Biochemist: The target is an SCP2 domain-containing protein from Rhodococcus: MHVTNSTLAVATARLGALTGETPQAEGFRALGIAVRLVIDDSAHVVSLPPERSEAPDVTVALSSSDIVALADGDLGVVQALTQGRLGAQGPIFAAIGFAHVLTTL

The starting nanobody, numbered sequentially along the chain, is: QVQLVESGGGLVQPGGSLRLSCAASGSTSNIIETGWYRQAPGEQRESVASMETNGRTNYADSVKGRFTISRDNAKNTVALQMNSLKPEDTAVYYCHAETVFRRGFYDYWGQGTQVTVSS

Here is the predicted structure of the unmutated complex.
């Protein structure tokens, strides 16, 4: 599968809503977890929130297209799990919670 | 598959410097983090320094300010500059790479290179 800079750029831009003072960012902060997000079709690593990069609670692997699909409402969390589209190292329920946050974007 | 080959180990006096290098080959586009671990006799293997593909570095407290990790993407190499070496730094140093493939995470290790700090 070919990943273009535009797909990675769109996914990265959508993830920007998890920073600052937006309702989405507040919802993510309320979850209370630090996520090491691997956008695995580009081997790109993003720390969320950025200030907790040294001690993530979970590492999550998702493709750039699936990040966008979750954010757009085109992919559900249950569907991502059953189709093997969500990878995790660490507590799986933290990864699931993060995936639900992505659907609020 | 990723293969890692270390070089640059040796014997050095306390206060000296040494530069380790690790060449990566194979499926290197899947690497998300590279780094160095070390293991002294009778000790557990410990992380020394690492660098994520985004450039973020991490260091063990015991080496901060003395060791510097760096990367040359054109040569697929990662290096560890070790300054102000102490006898406590004596260990086998291992290059490490973490990769991702189809939502799975994988670790690869070099064979190790001996660093001995002795007067």
């Amino acid at each position: 599968m070919h990943v273009t800079n535009s797909t990675l750029a769109v996914a990265t831009a959508r993830l920007g809503a998890l920073t600052g003072e937006t309702p989405q960012a507040e919802g993510f902060r309320a979850l209370g977890i630090a996520v090491r997000l691997v956008i695995d079709d580009s081997a790109h690593v993003v720390s969320l929130p950025p200030e907790r990069s040294e001690a993530p609670d979970v590492t999550v692997a998702l493709s750039s297209s699936d990040i966008v699909a979750l954010a757009d409402g085109d992919l559900g969390v249950v569907q991502a799990l059953t189709q093997g589209r969500l990878g995790a190292q660490g507590p799986i329920f933290a990864a699931i919670g993060f995936a639900h946050v992505l659907t609020t974007l | 598959q990723v293969q890692l080959v270390e070089s640059g180990g040796g014997l050095v006096q306390p206060g000296g410097s040494l530069r380790l290098s690790c060449a990566a080959s194979g499926s290197t586009s899947n690497i998300i983090e590279t780094g160095w671990y070390r293991q002294a006799p009778g000790e557990q293997r410990e992380s020394v320094a690492s660098m994520e593909t985004n450039g973020r570095t991490n260091y063990a407290d015991s080496v901060k300010g003395r060791f510097t990790i760096s990367r040359d993407n054109a040569k697929n190499t990662v290096a560890l500059q070790m300054n102000s070496l102490k006898p406590e730094d004596t260990a086998v140093y291992y290059c490490h790479a973490e990769t991702v493939f189809r939502r799975g995470f994988y670790d690869y290790w070099g064979q190790g290179t001996q660093v001995t700090v002795s007067s």

Structural biologist: Every structure and outcome here is a model's prediction, with no binding measurements behind it.

Biochemist: The first step changes the binder's Arg103 to Thr and Phe105 to Met. What happens?

Structural biologist: The predicted effect is strongly negative. In the starting design's CDR3, Arg103 forms a salt bridge and a backbone hydrogen bond with target Asp40, while Phe105 rests on target Val38, Thr59, Ala61 and Gln89. With the charge and the ring both gone, the model cannot place the binder reliably.

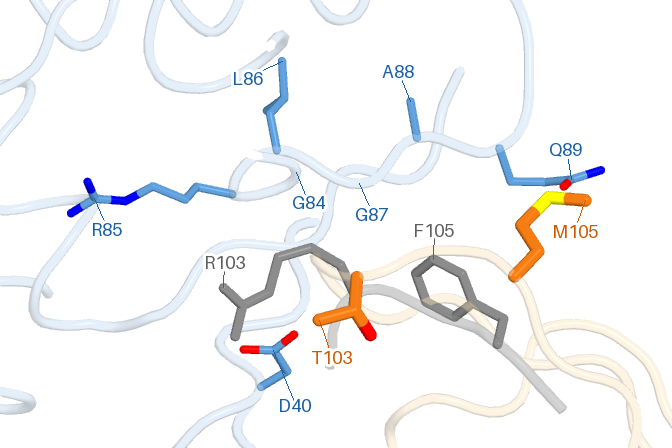
Arg103 to Thr and Phe105 to Met near target Asp40 and Gln89, with old side chains gray, new ones orange and target residues blue. In every panel, a dashed line is a polar contact in that particular model; the description keeps to bonds found in a majority of the models.

Biochemist: What about Asn54 to Met and Arg56 to Gln, in CDR2?

Structural biologist: That has a negative predicted effect. Asn54 hydrogen-bonds to the backbone of target Val45, whereas nonpolar Met just lies against target His44. Gln56 keeps arginine's hydrogen bond to target Ser53 but loses the one to Ser47. Either loss could matter.

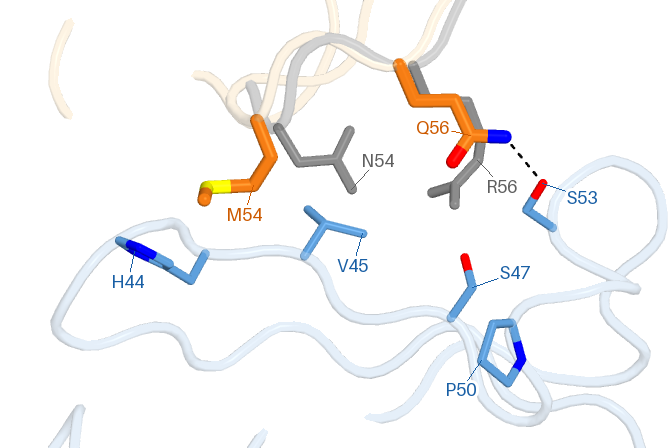
Asn54 to Met and Arg56 to Gln, with target His44, Val45, Ser47 and Ser53.

Biochemist: And Ile32 to Val with Phe105 to Leu?

Structural biologist: The prediction is sharply negative. Ile32, in CDR1, covers target Val38, Ala43 and Val45. Both replacements stay hydrophobic but shrink, and no dependable complex emerges, so hydrophobicity alone seems insufficient.

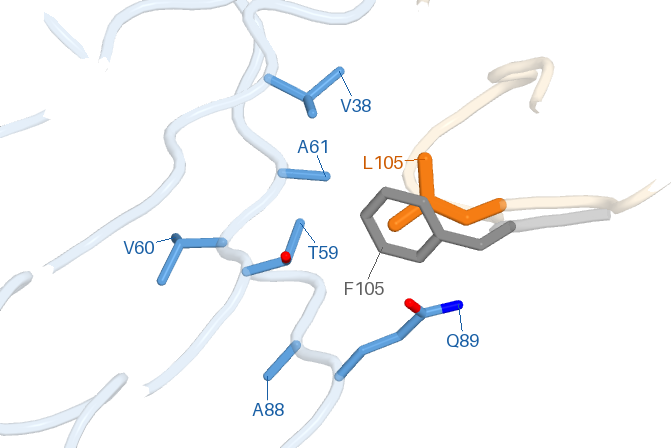
Phe105 to Leu beside target Val38, Thr59, Ala61 and Gln89.

Biochemist: How do Arg56 to Met and Glu98 to Lys fare?

Structural biologist: Their predicted effect is heavily negative, and the binder's placement becomes uncertain. Glu98, in CDR3, forms a salt bridge with target Arg36, which lysine would probably repel. Methionine's side chain also cannot reproduce Arg56's hydrogen bonds.

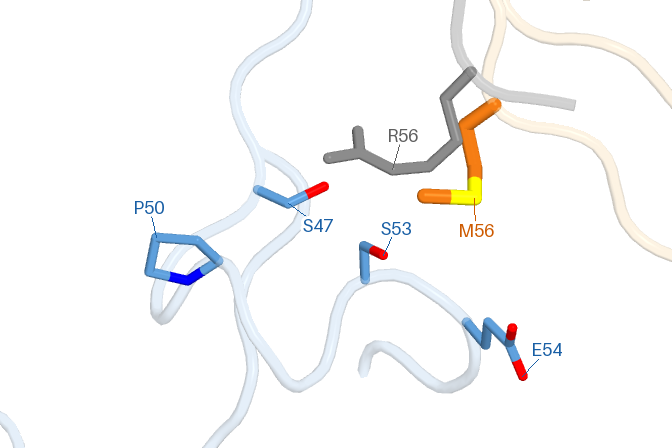
Arg56 to Met near target Ser47 and Ser53.

Biochemist: Suppose Thr53 goes to Leu and Phe105 to Asn.

Structural biologist: A large negative effect is predicted. The binder's Thr53, in CDR2, hydrogen-bonds to the backbone of target Ala43. Leucine has no hydroxyl, and asparagine offers little of the ring's packing surface. The geometry is too doubtful to read new contacts.

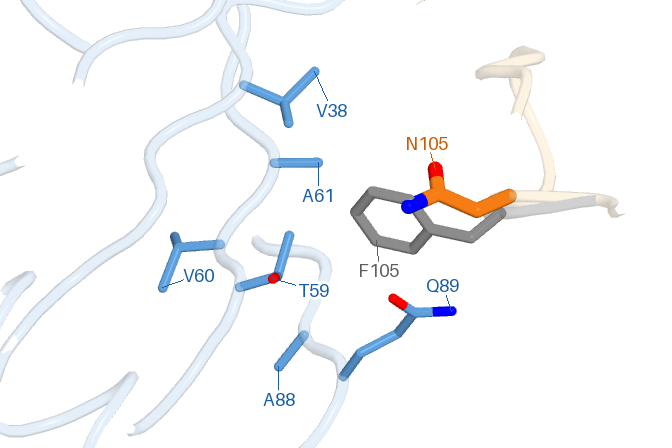
Phe105 to Asn, overlaid on the earlier design's pose, with target Val38, Thr59 and Ala61.

Biochemist: What comes of Ile32 to Tyr and Arg56 to Val?

Structural biologist: The predicted effect is about neutral, so the starting design stays. Tyr32 covers the same target patch as isoleucine. Val56 gives up the hydrogen bonds and only grazes target Ser53, while binder Asn54 and Asn58 settle against target Val45 and Glu54, respectively. Arg56 looks dispensable, though these gains may mask a cost.

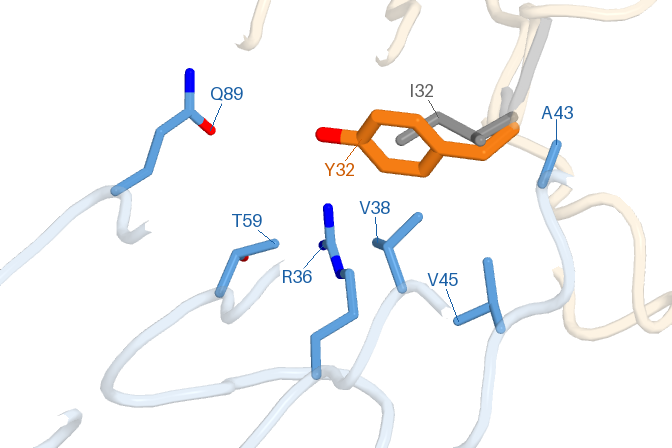
Ile32 to Tyr against target Val38, Ala43 and Val45.

Biochemist: Take Arg56 to Leu with Phe105 to Gln.

Structural biologist: This pair is strongly negative in the prediction, with no trustworthy arrangement. Since position 56 can accept a hydrophobic residue, I suspect the exchange of Phe105's flat ring for a flexible polar chain.

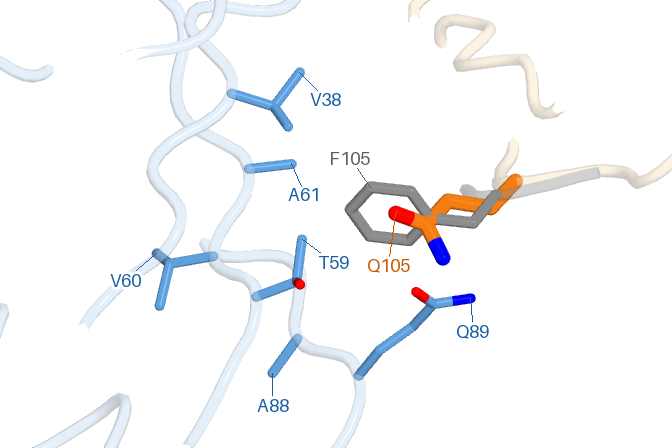
Phe105 to Gln, superimposed on the earlier design's pose, near target Thr59, Ala61 and Gln89.

Biochemist: And Glu52 to Gln with Phe105 to Glu?

Structural biologist: The effect is predicted to be severely negative. Glu52, in CDR2, also pairs with target Arg36, and glutamine removes that charge. Glu105 would bring a charge to the surface the ring covers. The model finds no convincing fit.

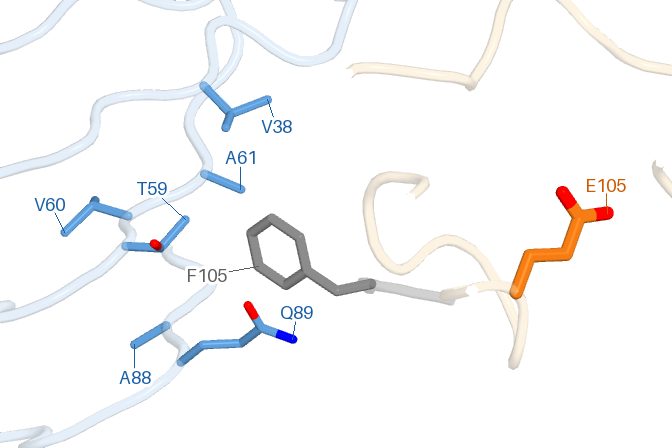
Phe105 to Glu, laid onto the earlier design's pose, by target Val38, Thr59 and Ala61.

Biochemist: What do Ile32 to Leu and Arg103 to Gln do?

Structural biologist: They have a negative predicted effect. Of isoleucine's partners on the target, Leu32 keeps only Val38. Gln103 still lies along target Ala61, Arg85, Leu86 and Gly87, but lets go of Asp40. The binder shifts, losing hydrogen bonds to target Ala43 and Ser47, and new ones to target Ser42 and the Ser53 backbone apparently don't compensate.

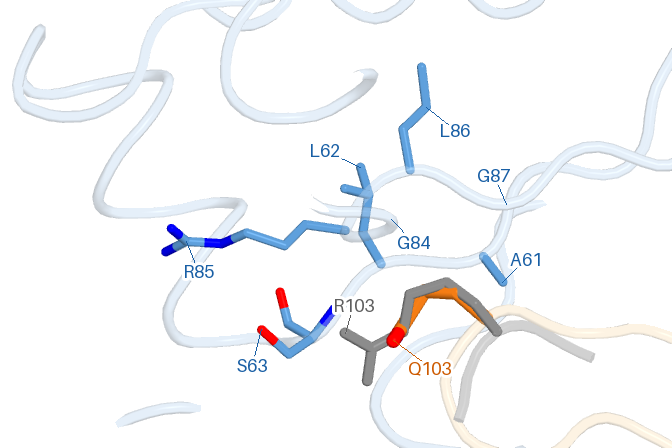
Arg103 to Gln alongside target Ala61, Arg85, Leu86 and Gly87.

Biochemist: How about Thr53 to Ser and Asn58 to Thr?

Structural biologist: The predicted effect is positive, making this the best design so far, and both replacements carry forward. Serine retains a hydroxyl and the hydrogen bond to target Ala43's backbone. At CDR2 position 58, a faint touch on target Glu54 gives way to no consistent contact. The contacts don't explain the gain.

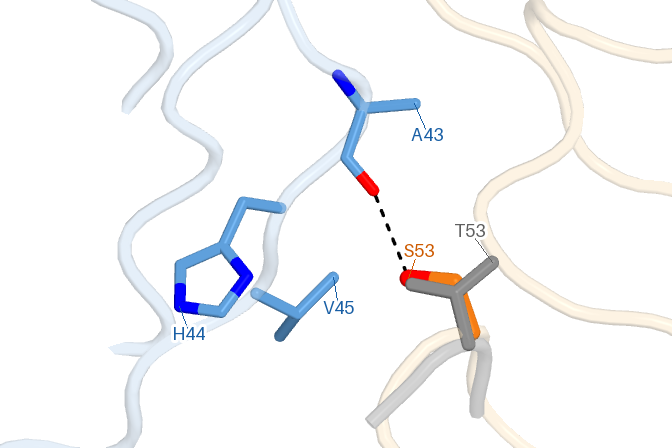
Thr53 to Ser beside target Ala43, His44 and Val45.

Biochemist: On that design, what follows from Glu33 to Gln and Arg56 to Asn?

Structural biologist: A positive effect is predicted, and both are kept. Gln33, in CDR1, loses glutamate's salt bridge and only brushes target Arg36. Arg56 by now merely leans on target Ser53, whereas the shorter Asn hydrogen-bonds to target Ser47. Binder Asn54 also nestles against target Val45. Perhaps Glu52 and Glu98 already satisfy Arg36, making the charge at 33 expendable.

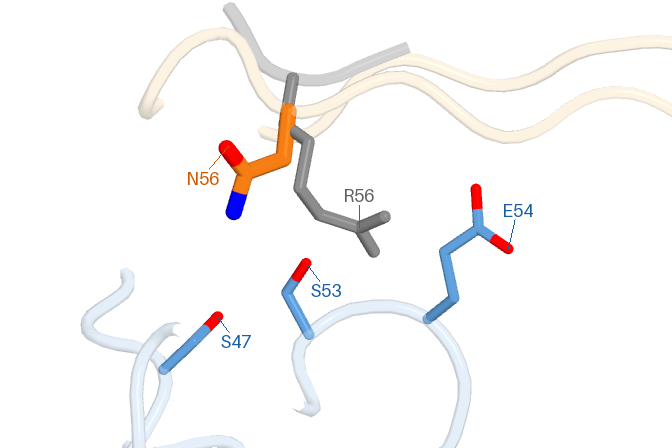
Arg56 to Asn with target Ser47, Ser53 and Glu54.

Biochemist: What about Glu98 to Ile and Arg102 to Lys?

Structural biologist: Against the best design so far, the predicted effect is strongly negative. Ile98 cannot form the salt bridge and hardly reaches target Arg36. In CDR3, Arg102 skims target Asp40, while Lys102 makes a backbone hydrogen bond with target Asp41, and binder Val100 moves from Asp40 to Asp41 too. Binder Gln33 gains a hydrogen bond to Arg36, seemingly a poor substitute for Glu98's charge.

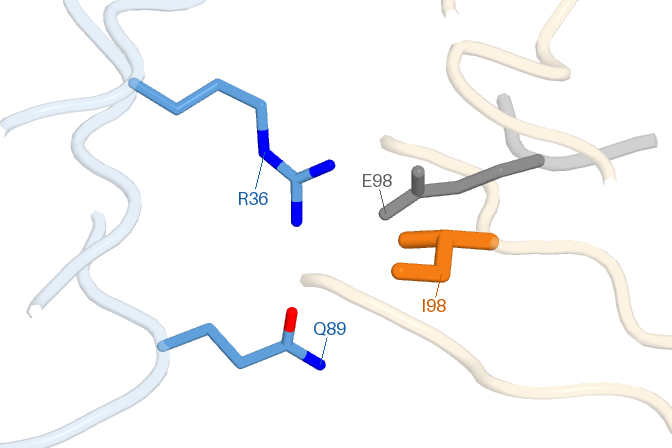
Glu98 to Ile near target Arg36 and Gln89.

Biochemist: And Ile32 to Val with Phe101 to Val?

Structural biologist: Here the prediction is positive, and both join the best design so far. Val32 retains only target Ala43. In CDR3, Phe101 has no lasting contact and Val101 barely meets target Asp40. Binder Glu52 now touches target Val45, and Phe105 trades target Val38 for Gly87 and Ala88, a repacking that may help. Val32's acceptance here points to Leu105 as the problem in their earlier pairing.

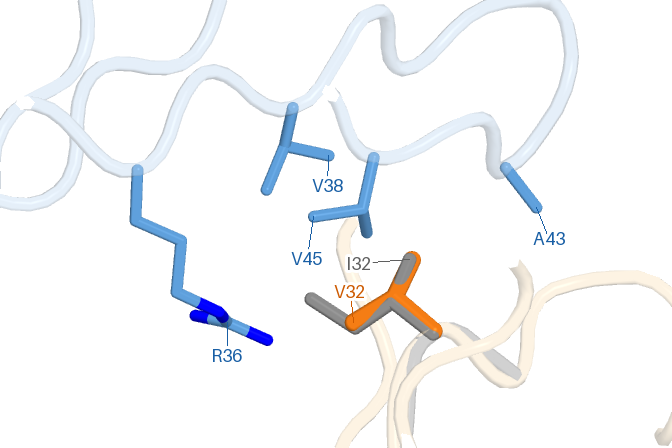
Ile32 to Val near target Val38, Ala43 and Val45.

Biochemist: What happens with Asn54 to Asp and Phe105 to Leu?

Structural biologist: The predicted effect is markedly negative. Asp54 loses the hydrogen bond to target Val45's backbone, plausibly because it lacks asparagine's donor group. Leu105 reaches only target Gln89, leaving the rest of the ring's footprint. A salt bridge from the binder's framework Lys64 to target Glu54 also disappears.

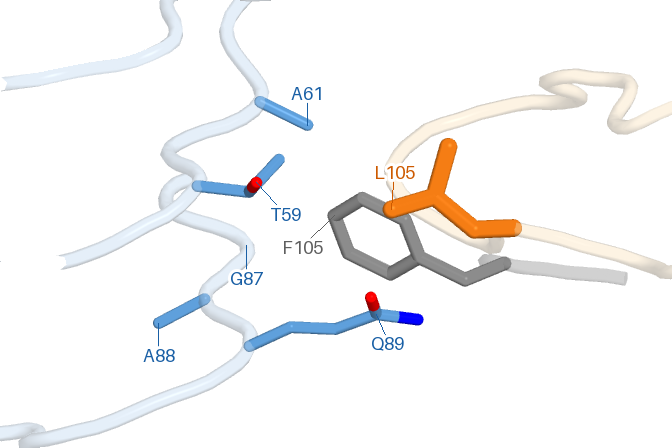
Phe105 to Leu with target Thr59, Ala61, Gly87, Ala88 and Gln89.

Biochemist: And Gln33 to Ser with Arg103 to Glu?

Structural biologist: That comes out negative in the prediction. Ser33, like glutamine, scarcely touches target Arg36. Arg103 now bridges to target Asp40 and Asp66, whereas glutamate puts a like charge beside Asp40, the likelier cause. Binder Arg102 picks up a salt bridge to Asp40, which may soften the loss.

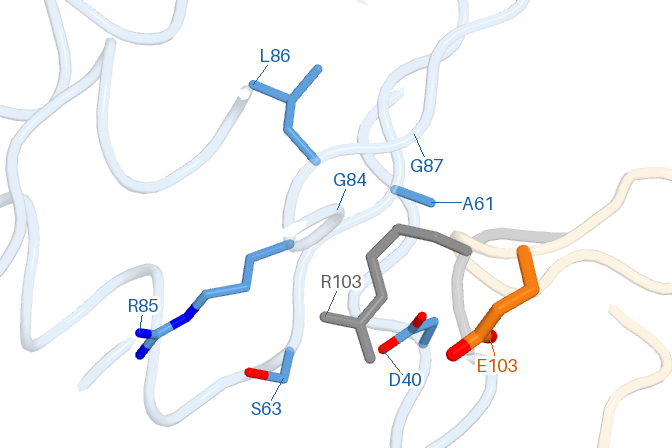
Arg103 to Glu near target Asp40, Ala61 and Arg85.

Biochemist: How do Glu52 to Thr and Thr57 to Ser turn out?

Structural biologist: The model predicts a negative effect. Thr52 keeps contact with target Val45 but loses the salt bridge to target Arg36, despite a new hydrogen bond there from binder Gln33. In CDR2, Ser57 gives up only a marginal contact with target Glu54, so the missing charge probably matters more.

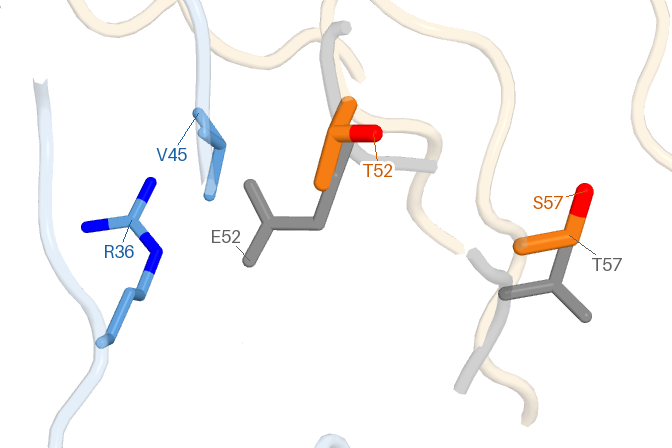
Glu52 to Thr and Thr57 to Ser, with target Arg36 and Val45.

Biochemist: Which design is best overall?

Structural biologist: The one carrying Val32, Gln33, Ser53, Asn56, Thr58 and Val101. It is predicted to be far better than the start, with a confidently modelled interface.

Its sequence is: QVQLVESGGGLVQPGGSLRLSCAASGSTSNIVQTGWYRQAPGEQRESVASMESNGNTTYADSVKGRFTISRDNAKNTVALQMNSLKPEDTAVYYCHAETVVRRGFYDYWGQGTQVTVSS

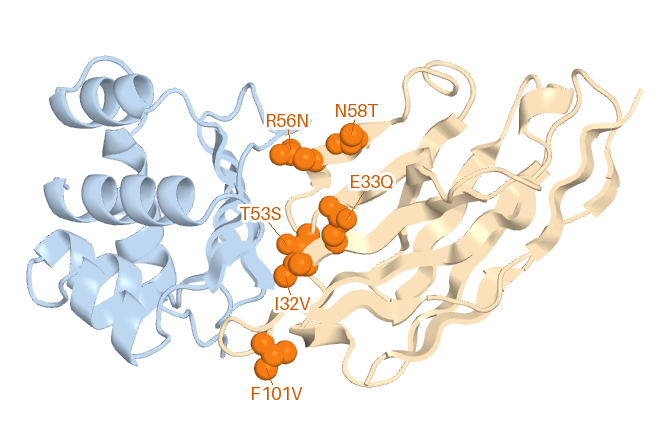
The final complex, target pale blue and binder pale orange, with side chains that differ from the start as orange spheres.

Biochemist: So what does this target want from a binder?

Structural biologist: Replacements come in pairs, so individual roles are inferred. The predictions favor a broad aromatic ring at binder position 105, over target Thr59, Ala61 and Gly87 through Gln89. They favor Arg103, whose long chain follows the target's Arg85 to Gly87 and whose charge meets Asp40 and Asp66, and acidic residues at 52 and 98 facing target Arg36.

Small polar residues suit the target's exposed strand backbone, with binder Ser53 hydrogen-bonding to Ala43 and Asn54 to Val45. Binder Val32 and Val100 supply compact packing, on target Ala43 and Val38 respectively, while positions 33 and 56 need no charge. The predictions argue against losing the ring at 105, removing or reversing the charges at 52, 98 and 103, and giving up the hydrogen bonds at 53 and 54.